# Design review: a three-helix minibinder against ProX

The target is the prolyl-tRNA editing protein ProX from Sporobacter termitidis, possibly only one domain of it. ProX proteins clear wrongly charged prolyl-tRNA. The binder is a small helical protein of 93 residues. Every structure and every outcome below is computed, not measured; none of these effects has been tested at the bench.

Target sequence: MVKNLFLRDAKGKRHFLVVLDKDKKADLAGIREQLGCSKLSFASEERLMKHLQLTKGAVTPLGVFGNPEANVEVLLDKDLVGCPNLGVHPCDNTATVVLSYEDLVKCIESNGNSIALLNL

Starting binder sequence: MKEKKKKLIEAVKKAIRQGKYDGLNPDEKREMRGYLVIMVVMLPIAIKRNLSFKEAIKNWKEEVKKSYKNPNKKVFKEALKFIKKQMKEVENQ

Here is the predicted structure of the unmutated complex.
Amino acid sequence: MVKNLFLRDAKGKRHFLVVLDKDKKADLAGIREQLGCSKLSFASEERLMKHLQLTKGAVTPLGVFGNPEANVEVLLDKDLVGCPNLGVHPCDNTATVVLSYEDLVKCIESNGNSIALLNL
Amino acid sequence: MKEKKKKLIEAVKKAIRQGKYDGLNPDEKREMRGYLVIMVVMLPIAIKRNLSFKEAIKNWKEEVKKSYKNPNKKVFKEALKFIKKQMKEVENQ
Repeated sequence: MVKNLFLRDAKGKRHFLVVLDKDKKADLAGIREQLGCSKLSFASEERLMKHLQLTKGAVTPLGVFGNPEANVEVLLDKDLVGCPNLGVHPCDNTATVVLSYEDLVKCIESNGNSIALLNL
Repeated sequence: MKEKKKKLIEAVKKAIRQGKYDGLNPDEKREMRGYLVIMVVMLPIAIKRNLSFKEAIKNWKEEVKKSYKNPNKKVFKEALKFIKKQMKEVENQ
């Protein structure tokens, strides 16, 4: 099972979807340093609904299918690379789909969103 | 058949983006979206494995059963009806 963070930059012009193992802890300053961007903070529920059409408890990388502009930047923990069985919500937090890292990347790329790997 | 499955992917993505499921309450719409997202996830696999639409529907049904403990039968039937309609429209092109 993964956990997901929906972040924004300081001006609120860029939005990021960070995906990492459920049991890991994300460091926003470390993410910012790797990206070379302004200070990061958690995006509001209004921004989550606007950009991904998701509610707070349902954040998922499959939310890109609700992002027609494909402008949410997806940031994947490098430790997820090669995982055969990632558990993610299908935009419904009452359910879990299991797919490989490769298939998850293909879903994200098929919508046109950018992907970057993070050392988390 | 590969081209028809790609057109189906785009049709289902459009439905997800629009989020319009007449006759469904908010909880039912959430579940409907989940069913359509699962189809979008599985159609590239169906292309890779050269599956028929019938085989893709069978695999999608199995994946829904794995992903949901208690699928809502009304919503499941609506999702299936929508998917079959889109498949027929793609096949008639």

In the starting model, the binder lays its first two helices over a greasy patch of the target and touches a neighbouring loop with the start of its third. On helix 1, K13 and I16 rest against target F65, and R17 lies against P68. Helix 2 supplies the broadest surface: V37, V40 and V41 cover L62, F65, P90, C91 and C107, while I38 reaches P90 and V97. At one end of that helix, R30 forms a salt bridge with target D92, and R33 hydrogen-bonds to the backbone of L52 and Q53. At the other end, K48 sits near K106, a like charge. Where helix 3 begins, S67 pairs with T96, and the loop residue Y68 hydrogen-bonds to D92 and lies against A95.

The site therefore mixes an apolar centre with a polar rim, where D92 is the most prominent charge. Each mutant below is compared with the parent, meaning the best design so far, which begins as the sequence above.

## 1. S67A

The change is S67A, at the start of helix 3. Provided it is present, the binder's hold on the target is predicted to stay about the same, and the parent is kept.

In the parent, S67 bonds to T96 twice: backbone to backbone, and from its side chain to the T96 backbone. A67 has no hydroxyl, so only the backbone pairing survives. Elsewhere, K13 picks up a hydrogen bond to N111. The likely reading is that the backbone pairing matters more here than the serine side chain.

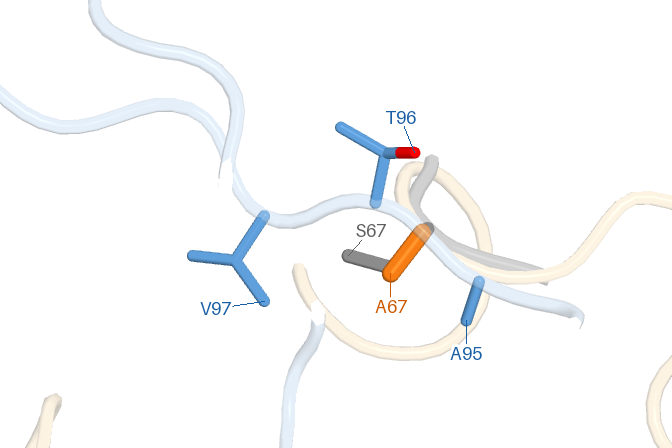
S67A beside target residues A95, T96 and V97, with the old side chain in gray, the new one in orange and the target in blue. These views use one predicted model apiece and draw its polar contacts as dashes; a bond that most other predictions lack is treated as absent in the text.

## 2. E31R

Consider E31R, on helix 2. Relative to the parent, the predicted affinity of this mutant is neither clearly raised nor clearly lowered, so the parent stands.

E31 only grazes target D92, an acid beside an acid. R31 brings the opposite charge, yet it too makes only slight contact, with D92 and T94, and no salt bridge appears in the model. The side chain probably sits too far out on the rim for its charge to count for much.

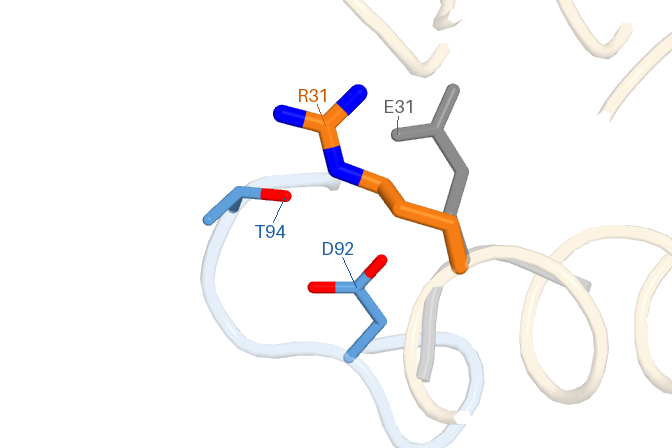
E31R beside target residues D92 and T94.

## 3. R33M

With R33M, on helix 2, the overall complex seems about as tightly bound in the prediction. The parent does not change.

R33 uses its side chain to hydrogen-bond to the backbone of L52 and Q53, and it also lies against Q53 and C91. M33 cannot form those hydrogen bonds and keeps only light contact with P90 and C91. K13 gains a hydrogen bond to N111 in the same model. The loss looks substantial on paper, so the even result suggests that the polar contacts of R33 are not essential.

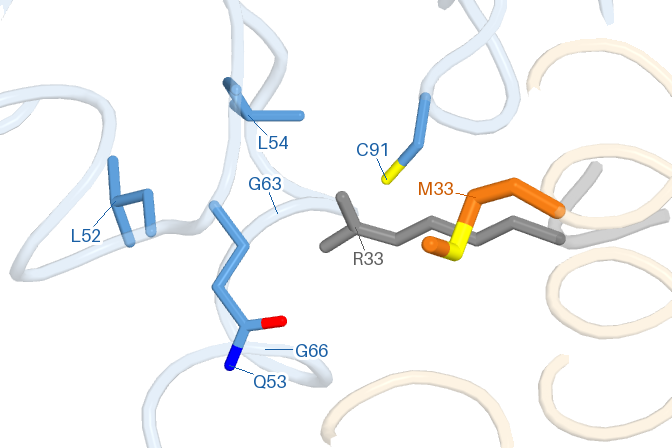
R33M beside target residues L52, Q53, L54, G63, G66 and C91.

## 4. E63S + Y68D

This mutant combines E63S, on helix 3, with Y68D, in the loop that follows. Provided both are present, the binder's hold on the target is predicted to loosen greatly. The parent is retained.

E63 lightly touches V97 and V98, and S63 loses that touch. At the other position, Y68 hydrogen-bonds to D92 and lies against both D92 and A95; D68 instead places a negative charge near the negative D92. That repulsion is a plausible cause, but the two changes arrive together and this mutant cannot divide the blame.

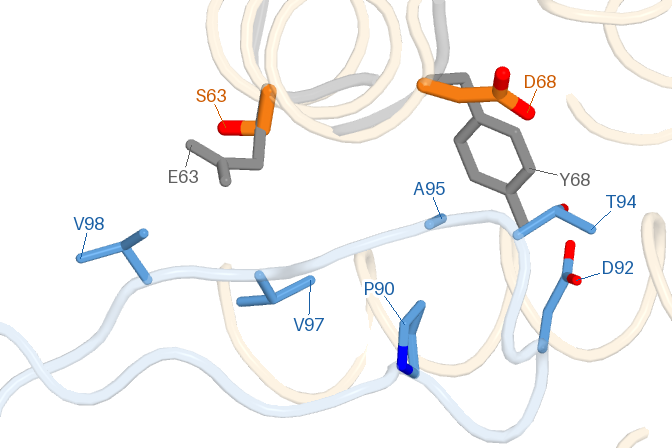
E63S and Y68D beside target residues P90, D92, T94, A95, V97 and V98.

## 5. R30Q

Consider R30Q, on helix 2. Relative to the parent, the predicted affinity for the target is neither raised nor lowered to any real extent, and the parent carries on.

R30 lies along D92 and forms a salt bridge with it. Q30 gives up the charge but still rests on D92, and it hydrogen-bonds to both D92 and N93. Nearby, R33 loses its bond to the Q53 backbone. An uncharged polar side chain can apparently stand in for the arginine, probably because it can still hydrogen-bond to the acid.

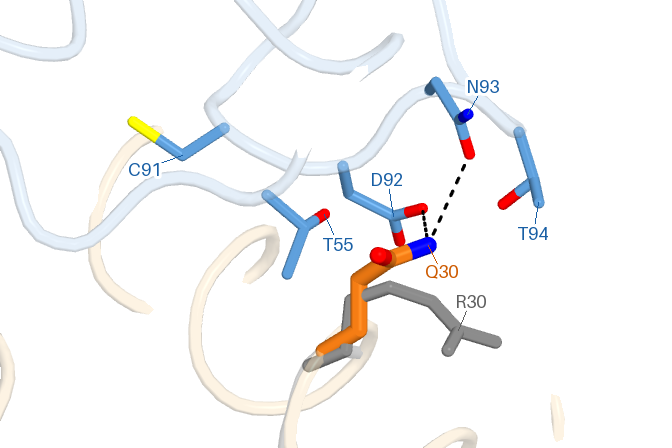
R30Q beside target residues T55, C91, D92, N93 and T94.

## 6. I16F + G34A

Here I16F, on helix 1, is paired with G34A, on helix 2. With both changes, the overall complex seems more loosely bound in the prediction, so the parent remains in place.

The local contacts actually grow. I16 rests on F65 alone, whereas F16 spreads over F65, G66 and C91. G34 grazes P90 and D92, whereas A34 sits firmly against P90. R17 also gains hydrogen bonds to N111 and to the F65 backbone. Against this, R33 loses its bond to the L52 backbone and its contacts with Q53 and C91. One possible reason is that the added bulk shifts the neighbouring residues, though the model does not show which change is responsible.

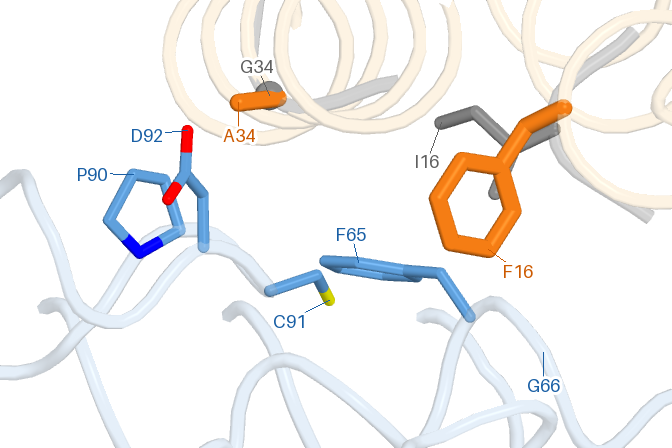
I16F and G34A beside target residues F65, G66, P90, C91 and D92.

## 7. R33K + W60I

This mutant joins R33K, on helix 2, to W60I, on helix 3. Provided both are present, the binder's hold on the target is predicted to tighten. It becomes the new parent, and later mutants carry K33 and I60.

K33 keeps the positive charge of R33. It still hydrogen-bonds to the Q53 backbone and rests on C91, but it drops the bond to L52 and the contact with Q53. Neither W60 nor I60 has a lasting contact with the target, and I38 loses its contact with P90. On contacts alone the interface is slightly poorer, so they do not explain the gain. Nor can it be assigned to either change.

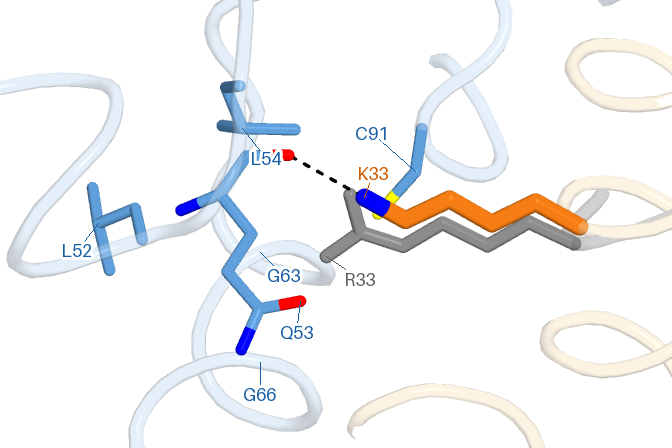
R33K beside target residues L52, Q53, L54, G63, G66 and C91.

## 8. E31S

Consider E31S, on helix 2. Relative to the new parent, the predicted affinity is neither raised nor lowered noticeably, and the parent is unchanged.

S31 is shorter and uncharged, yet like E31 it only grazes D92. I38 regains its contact with P90. As with E31R, altering the charge here has little predicted effect, which fits a position at the margin of the interface.

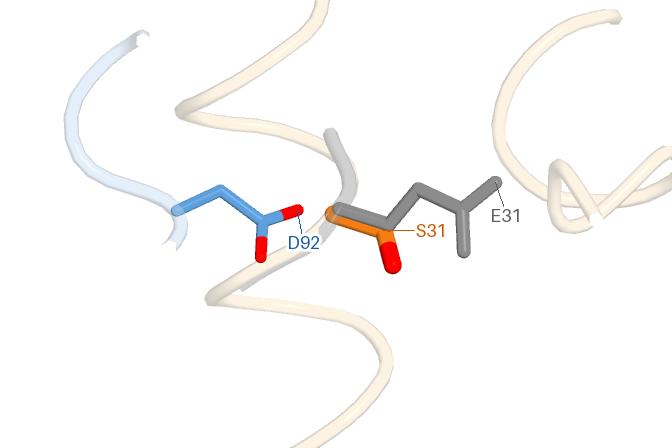
E31S beside target residue D92.

## 9. K13R + V37L

The two changes are K13R, on helix 1, and V37L, on helix 2. With both, the overall complex seems far more loosely bound in the prediction. The parent is kept.

K13 and R13 both rest on F65 and carry the same charge. V37 covers L62, P90 and C91; the longer L37 reaches F65, P90 and C91 but leaves L62. The damage also extends to the D92 corner, where R30 loses its salt bridge and Y68 loses its hydrogen bond and its packing. The extra length of leucine may disturb the fit of helix 2, but with K13R also present that remains a suspicion.

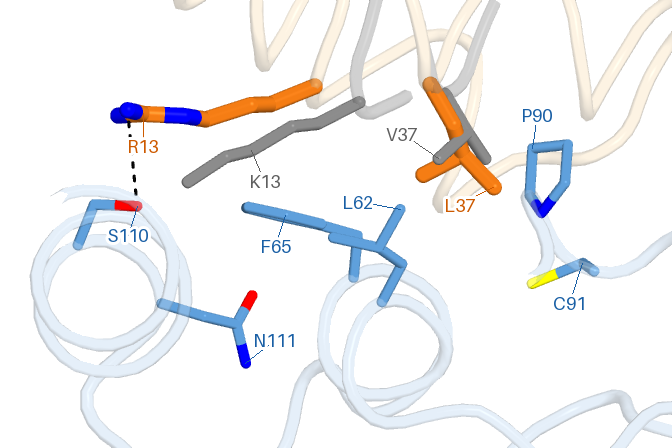
K13R and V37L beside target residues L62, F65, P90, C91, S110 and N111.

## 10. E31R + Y68M

This mutant sets E31R, on helix 2, alongside Y68M, in the loop. Provided both are present, the binder's hold on the target is predicted to loosen, and the parent stands.

R31 now forms a salt bridge with D92, which E31 cannot do. M68 keeps the contact with A95 but loses both the hydrogen bond and the packing that Y68 has with D92. K13 gains a hydrogen bond to S110, and I38 touches P90 again. E31R alone was neutral in the earlier parent, so suspicion falls on Y68M: methionine has no hydroxyl to offer the acid.

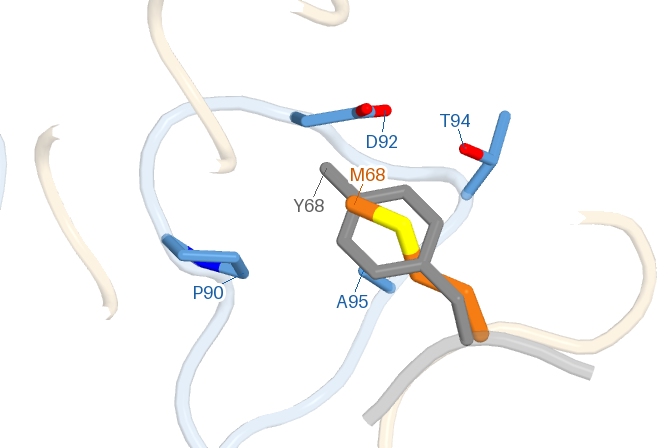
Y68M beside target residues P90, D92, T94 and A95.

## 11. E63A

Consider E63A, on helix 3. Relative to the parent, the predicted affinity is neither raised nor lowered appreciably, and the parent continues.

E63 lightly touches V97 and V98, and A63 touches nothing on the target for long. A charged side chain probably gains little from two apolar valines, so losing it costs little. The result also makes E63S a less likely source of the trouble seen with Y68D, although serine itself has not been tried alone.

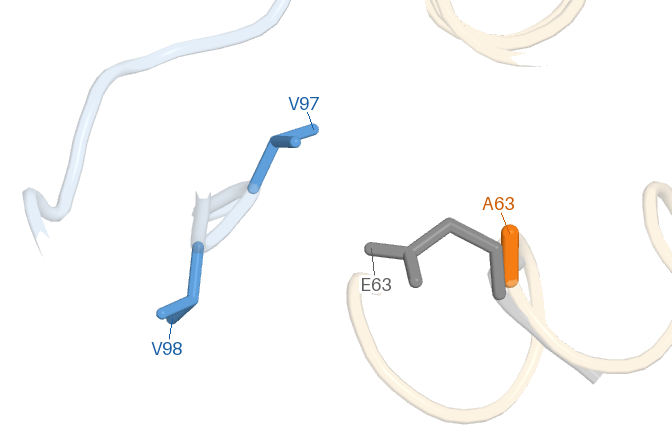
E63A beside target residues V97 and V98.

## 12. Y68F

With Y68F, in the loop after helix 3, the overall complex seems more loosely bound in the prediction. The parent is retained.

This single change removes one hydroxyl and leaves the aromatic ring. F68 still rests on A95 and adds P90, but its hydrogen bond and contact with D92 are gone. The likely reason is that the acid needs a polar partner, which a bare ring cannot provide.

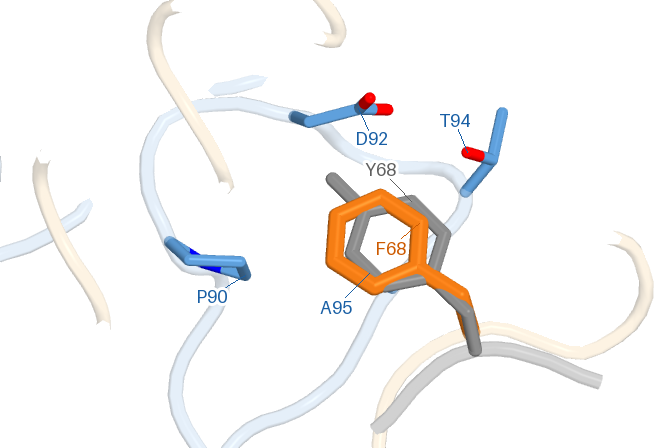
Y68F beside target residues P90, D92, T94 and A95.

## 13. R30Y + G34L

Two helix 2 positions change here, R30Y and G34L. Provided both are present, the binder's hold on the target is predicted to loosen greatly, and the parent is unchanged.

The parent has R30 in a salt bridge with D92 and G34 grazing P90 and D92. For the mutant, the model gives no trustworthy placement against the target, so there are no new contacts to interpret. Bulk is a reasonable suspect, since G34 lies close to the target and leucine is much larger than glycine. The contribution of R30Y cannot be separated.

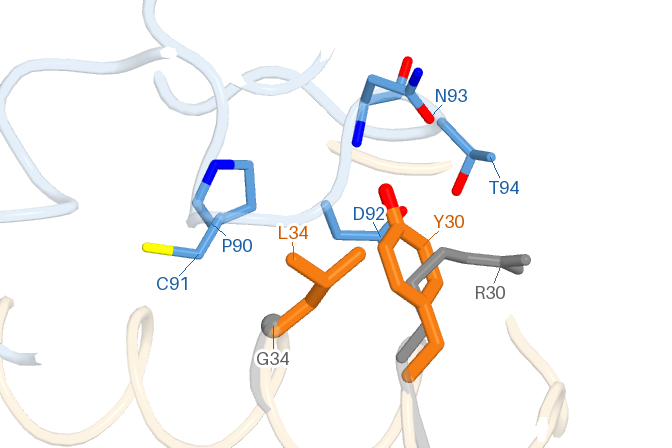
R30Y and G34L laid onto the earlier design's pose, beside target residues P90, C91, D92, N93 and T94.

## 14. R30H + Y68F

Consider R30H, on helix 2, together with Y68F, in the loop. Relative to the parent, the predicted affinity of this mutant is lowered, and the parent remains.

H30 still rests on D92 but without the salt bridge. F68 again trades D92 for P90 and keeps A95. Both polar links to the acid are therefore lost at once. Y68F alone already weakens the predicted complex, so it may account for the result; what R30H adds is unclear.

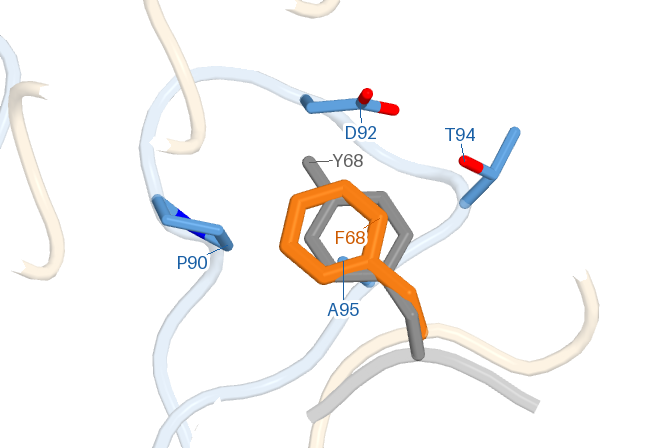
Y68F, from the mutant that also carries R30H, beside target residues P90, D92, T94 and A95.

## 15. P44I

With P44I, on helix 2, the overall complex seems more tightly bound in the prediction. This mutant becomes the parent, so I44 now joins K33 and I60.

P44 makes no lasting contact with the target. I44 rests on F65, K106, C107 and S110. Around it, V37 reaches F65, I38 returns to P90 and I45 meets D103. I16 loses its firm contact with F65, and K48 is no longer held close to the like-charged K106. The probable reason is that a larger apolar side chain fills space beside F65 and C107.

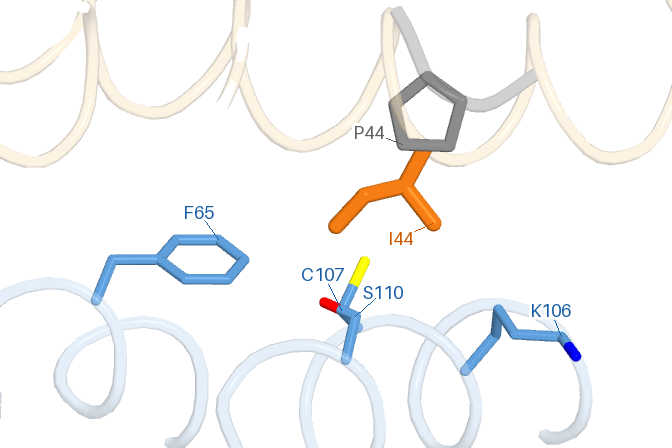
P44I beside target residues F65, K106, C107 and S110.

## 16. K13V + R30H

This mutant pairs K13V, on helix 1, with R30H, on helix 2. Provided both are present, the binder's hold on the target is predicted to stay about where it was, and the parent is kept.

In the current parent, K13 rests on F65 and hydrogen-bonds to N111; V13 only grazes F65. R30 touches D92 and T94 and forms a salt bridge with D92; H30 keeps just the contact with D92. R17 also leaves G66 and V37 leaves F65, while K48 settles against K106. As a pair, the changes suggest that the charges at 13 and 30 are helpful rather than essential while Y68 is intact.

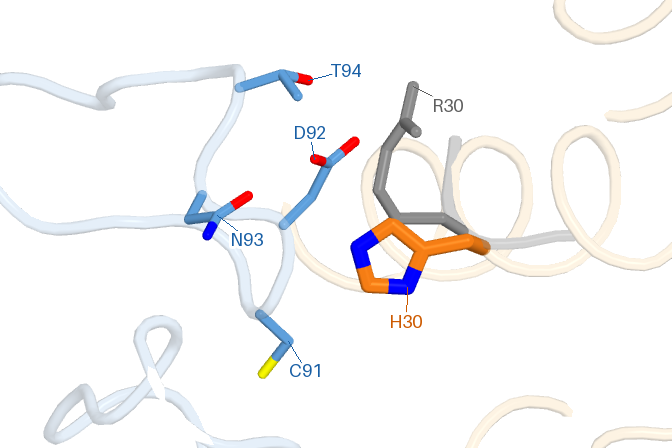
R30H beside target residues C91, D92, N93 and T94.

## 17. I16M + E31V

Consider I16M, on helix 1, with E31V, on helix 2. Relative to the parent, the predicted affinity is neither raised nor lowered to a meaningful degree, so the parent stays.

I16 now only grazes Q53 and F65, and the longer, flexible M16 rests properly on F65. V31 grazes D92 just as E31 does. Around them, R30 exchanges its packing on T94 for a hydrogen bond, V41 reaches L99, R49 forms a salt bridge with D103, and R17 leaves G66. The gains and losses may simply offset each other.

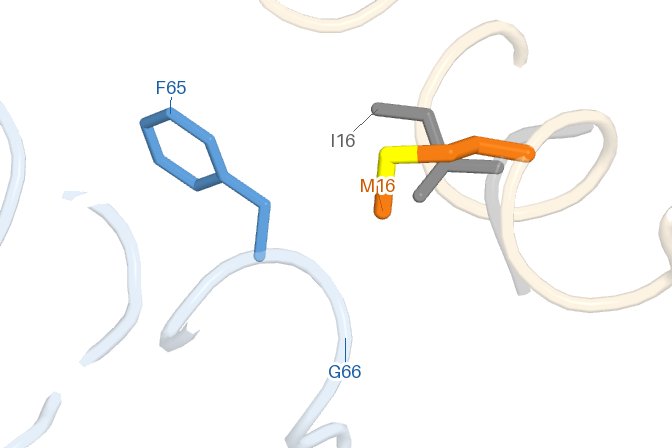
I16M beside target residues F65 and G66.

## 18. I38T + R49K

The changes are I38T and R49K, both on helix 2. With them, the overall complex seems about as tightly bound in the prediction, and the parent carries on.

I38 rests on P90 and V97; T38, smaller and more polar, only grazes them. R49 lightly touches D103, and K49 does not hold even that. K48 moves against K106, and Y68 loses its packing on D92. Weaker apolar contact at 38 would be expected to cost something, so the contacts do not explain the even result.

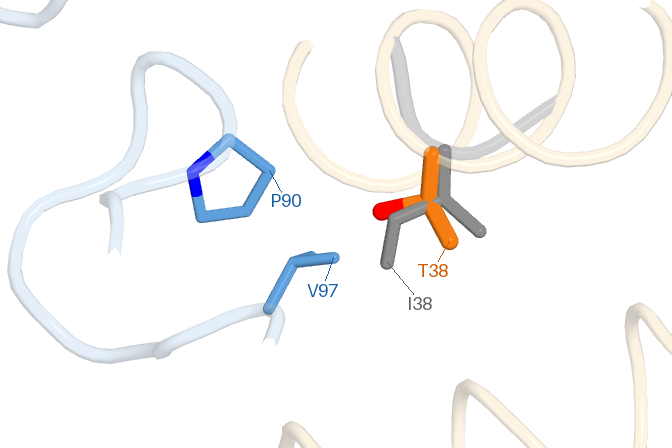
I38T beside target residues P90 and V97.

## 19. R49L

The change is R49L, towards the far end of helix 2. Provided it is present, the binder's hold on the target is predicted to remain about the same, and the parent is not replaced.

R49 only grazes D103, and L49 loses that touch along with the charge. K48 again settles against K106. The slight contact of R49 with the acid is probably worth little here.

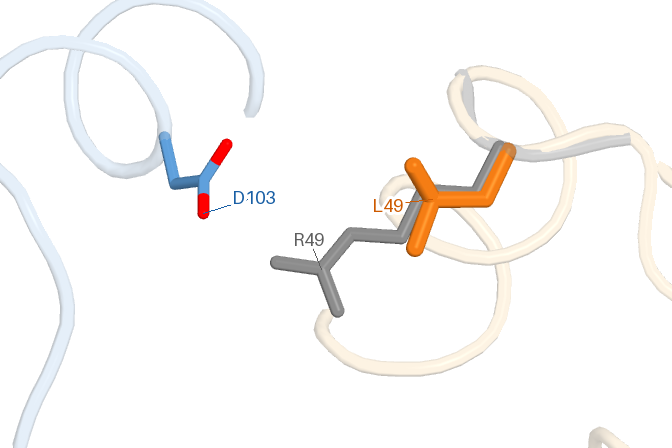
R49L beside target residue D103.

## The design that stands

The best design is the P44I mutant, which differs from the starting binder by R33K, W60I and P44I. It is predicted to bind far better than the start, and its modelled interface is confident.

Final binder sequence: MKEKKKKLIEAVKKAIRQGKYDGLNPDEKREMKGYLVIMVVMLIIAIKRNLSFKEAIKNIKEEVKKSYKNPNKKVFKEALKFIKKQMKEVENQ

Helix 2 now runs an apolar strip of V37, I38, V40, V41 and I44 across L62, F65, P90, V97 and C107. At its far end, K48 forms salt bridges with E102 and D103 in the model. R30 and Y68 both hold D92, S67 pairs with T96, and R17 hydrogen-bonds to N111 and the F65 backbone.

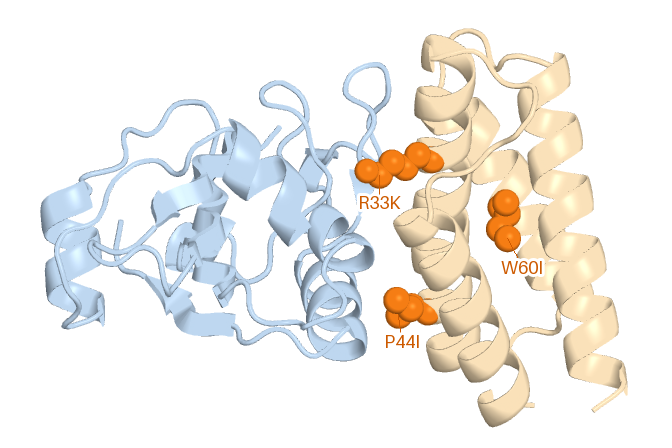
The whole complex, with the target in pale blue, the binder in pale orange and the side chains that differ from the start as orange spheres.

## What this target wants from a binder

The predictions favor an apolar helix over the patch formed by L62, F65, P90 and C107. Position 44 gives the clearest lesson: isoleucine, tried alone, improves on a proline that makes no lasting contact. At 37, valine is the safer choice, because leucine appears only in a much weaker mutant, though K13R came with it. Position 38 seems more forgiving, since threonine is tolerated alongside R49K.

Next to D92, the predictions favor tyrosine at 68. Phenylalanine alone weakens the complex, and methionine and aspartate appear only in weaker pairs. The consistent theme is a side chain that offers D92 a polar partner without bringing a negative charge. Position 30 is looser: glutamine is tolerated alone and histidine is tolerated with K13V, while tyrosine appears only in the failed pair with G34L.

At 34, glycine is the prudent choice. Alanine and leucine both occur in weaker mutants, but always with a second change. Position 33 accepts arginine or methionine about equally, and lysine belongs to an improved pair whose gain remains unexplained.

Several rim positions offer little leverage. Changes at 31, 49, 63 and 67 are neutral when made alone, provided the backbone pairing of 67 with T96 is kept. On helix 1, position 16 accepts methionine alongside E31V, whereas phenylalanine appears only in a weaker pair. Position 13 accepts valine alongside R30H.

What the predictions advise against is an acid facing D92, the loss of the tyrosine hydroxyl at 68, and, more tentatively, extra bulk at 34 or 37. Adding contacts is not enough by itself: I16F + G34A gains several and is still predicted to bind less well.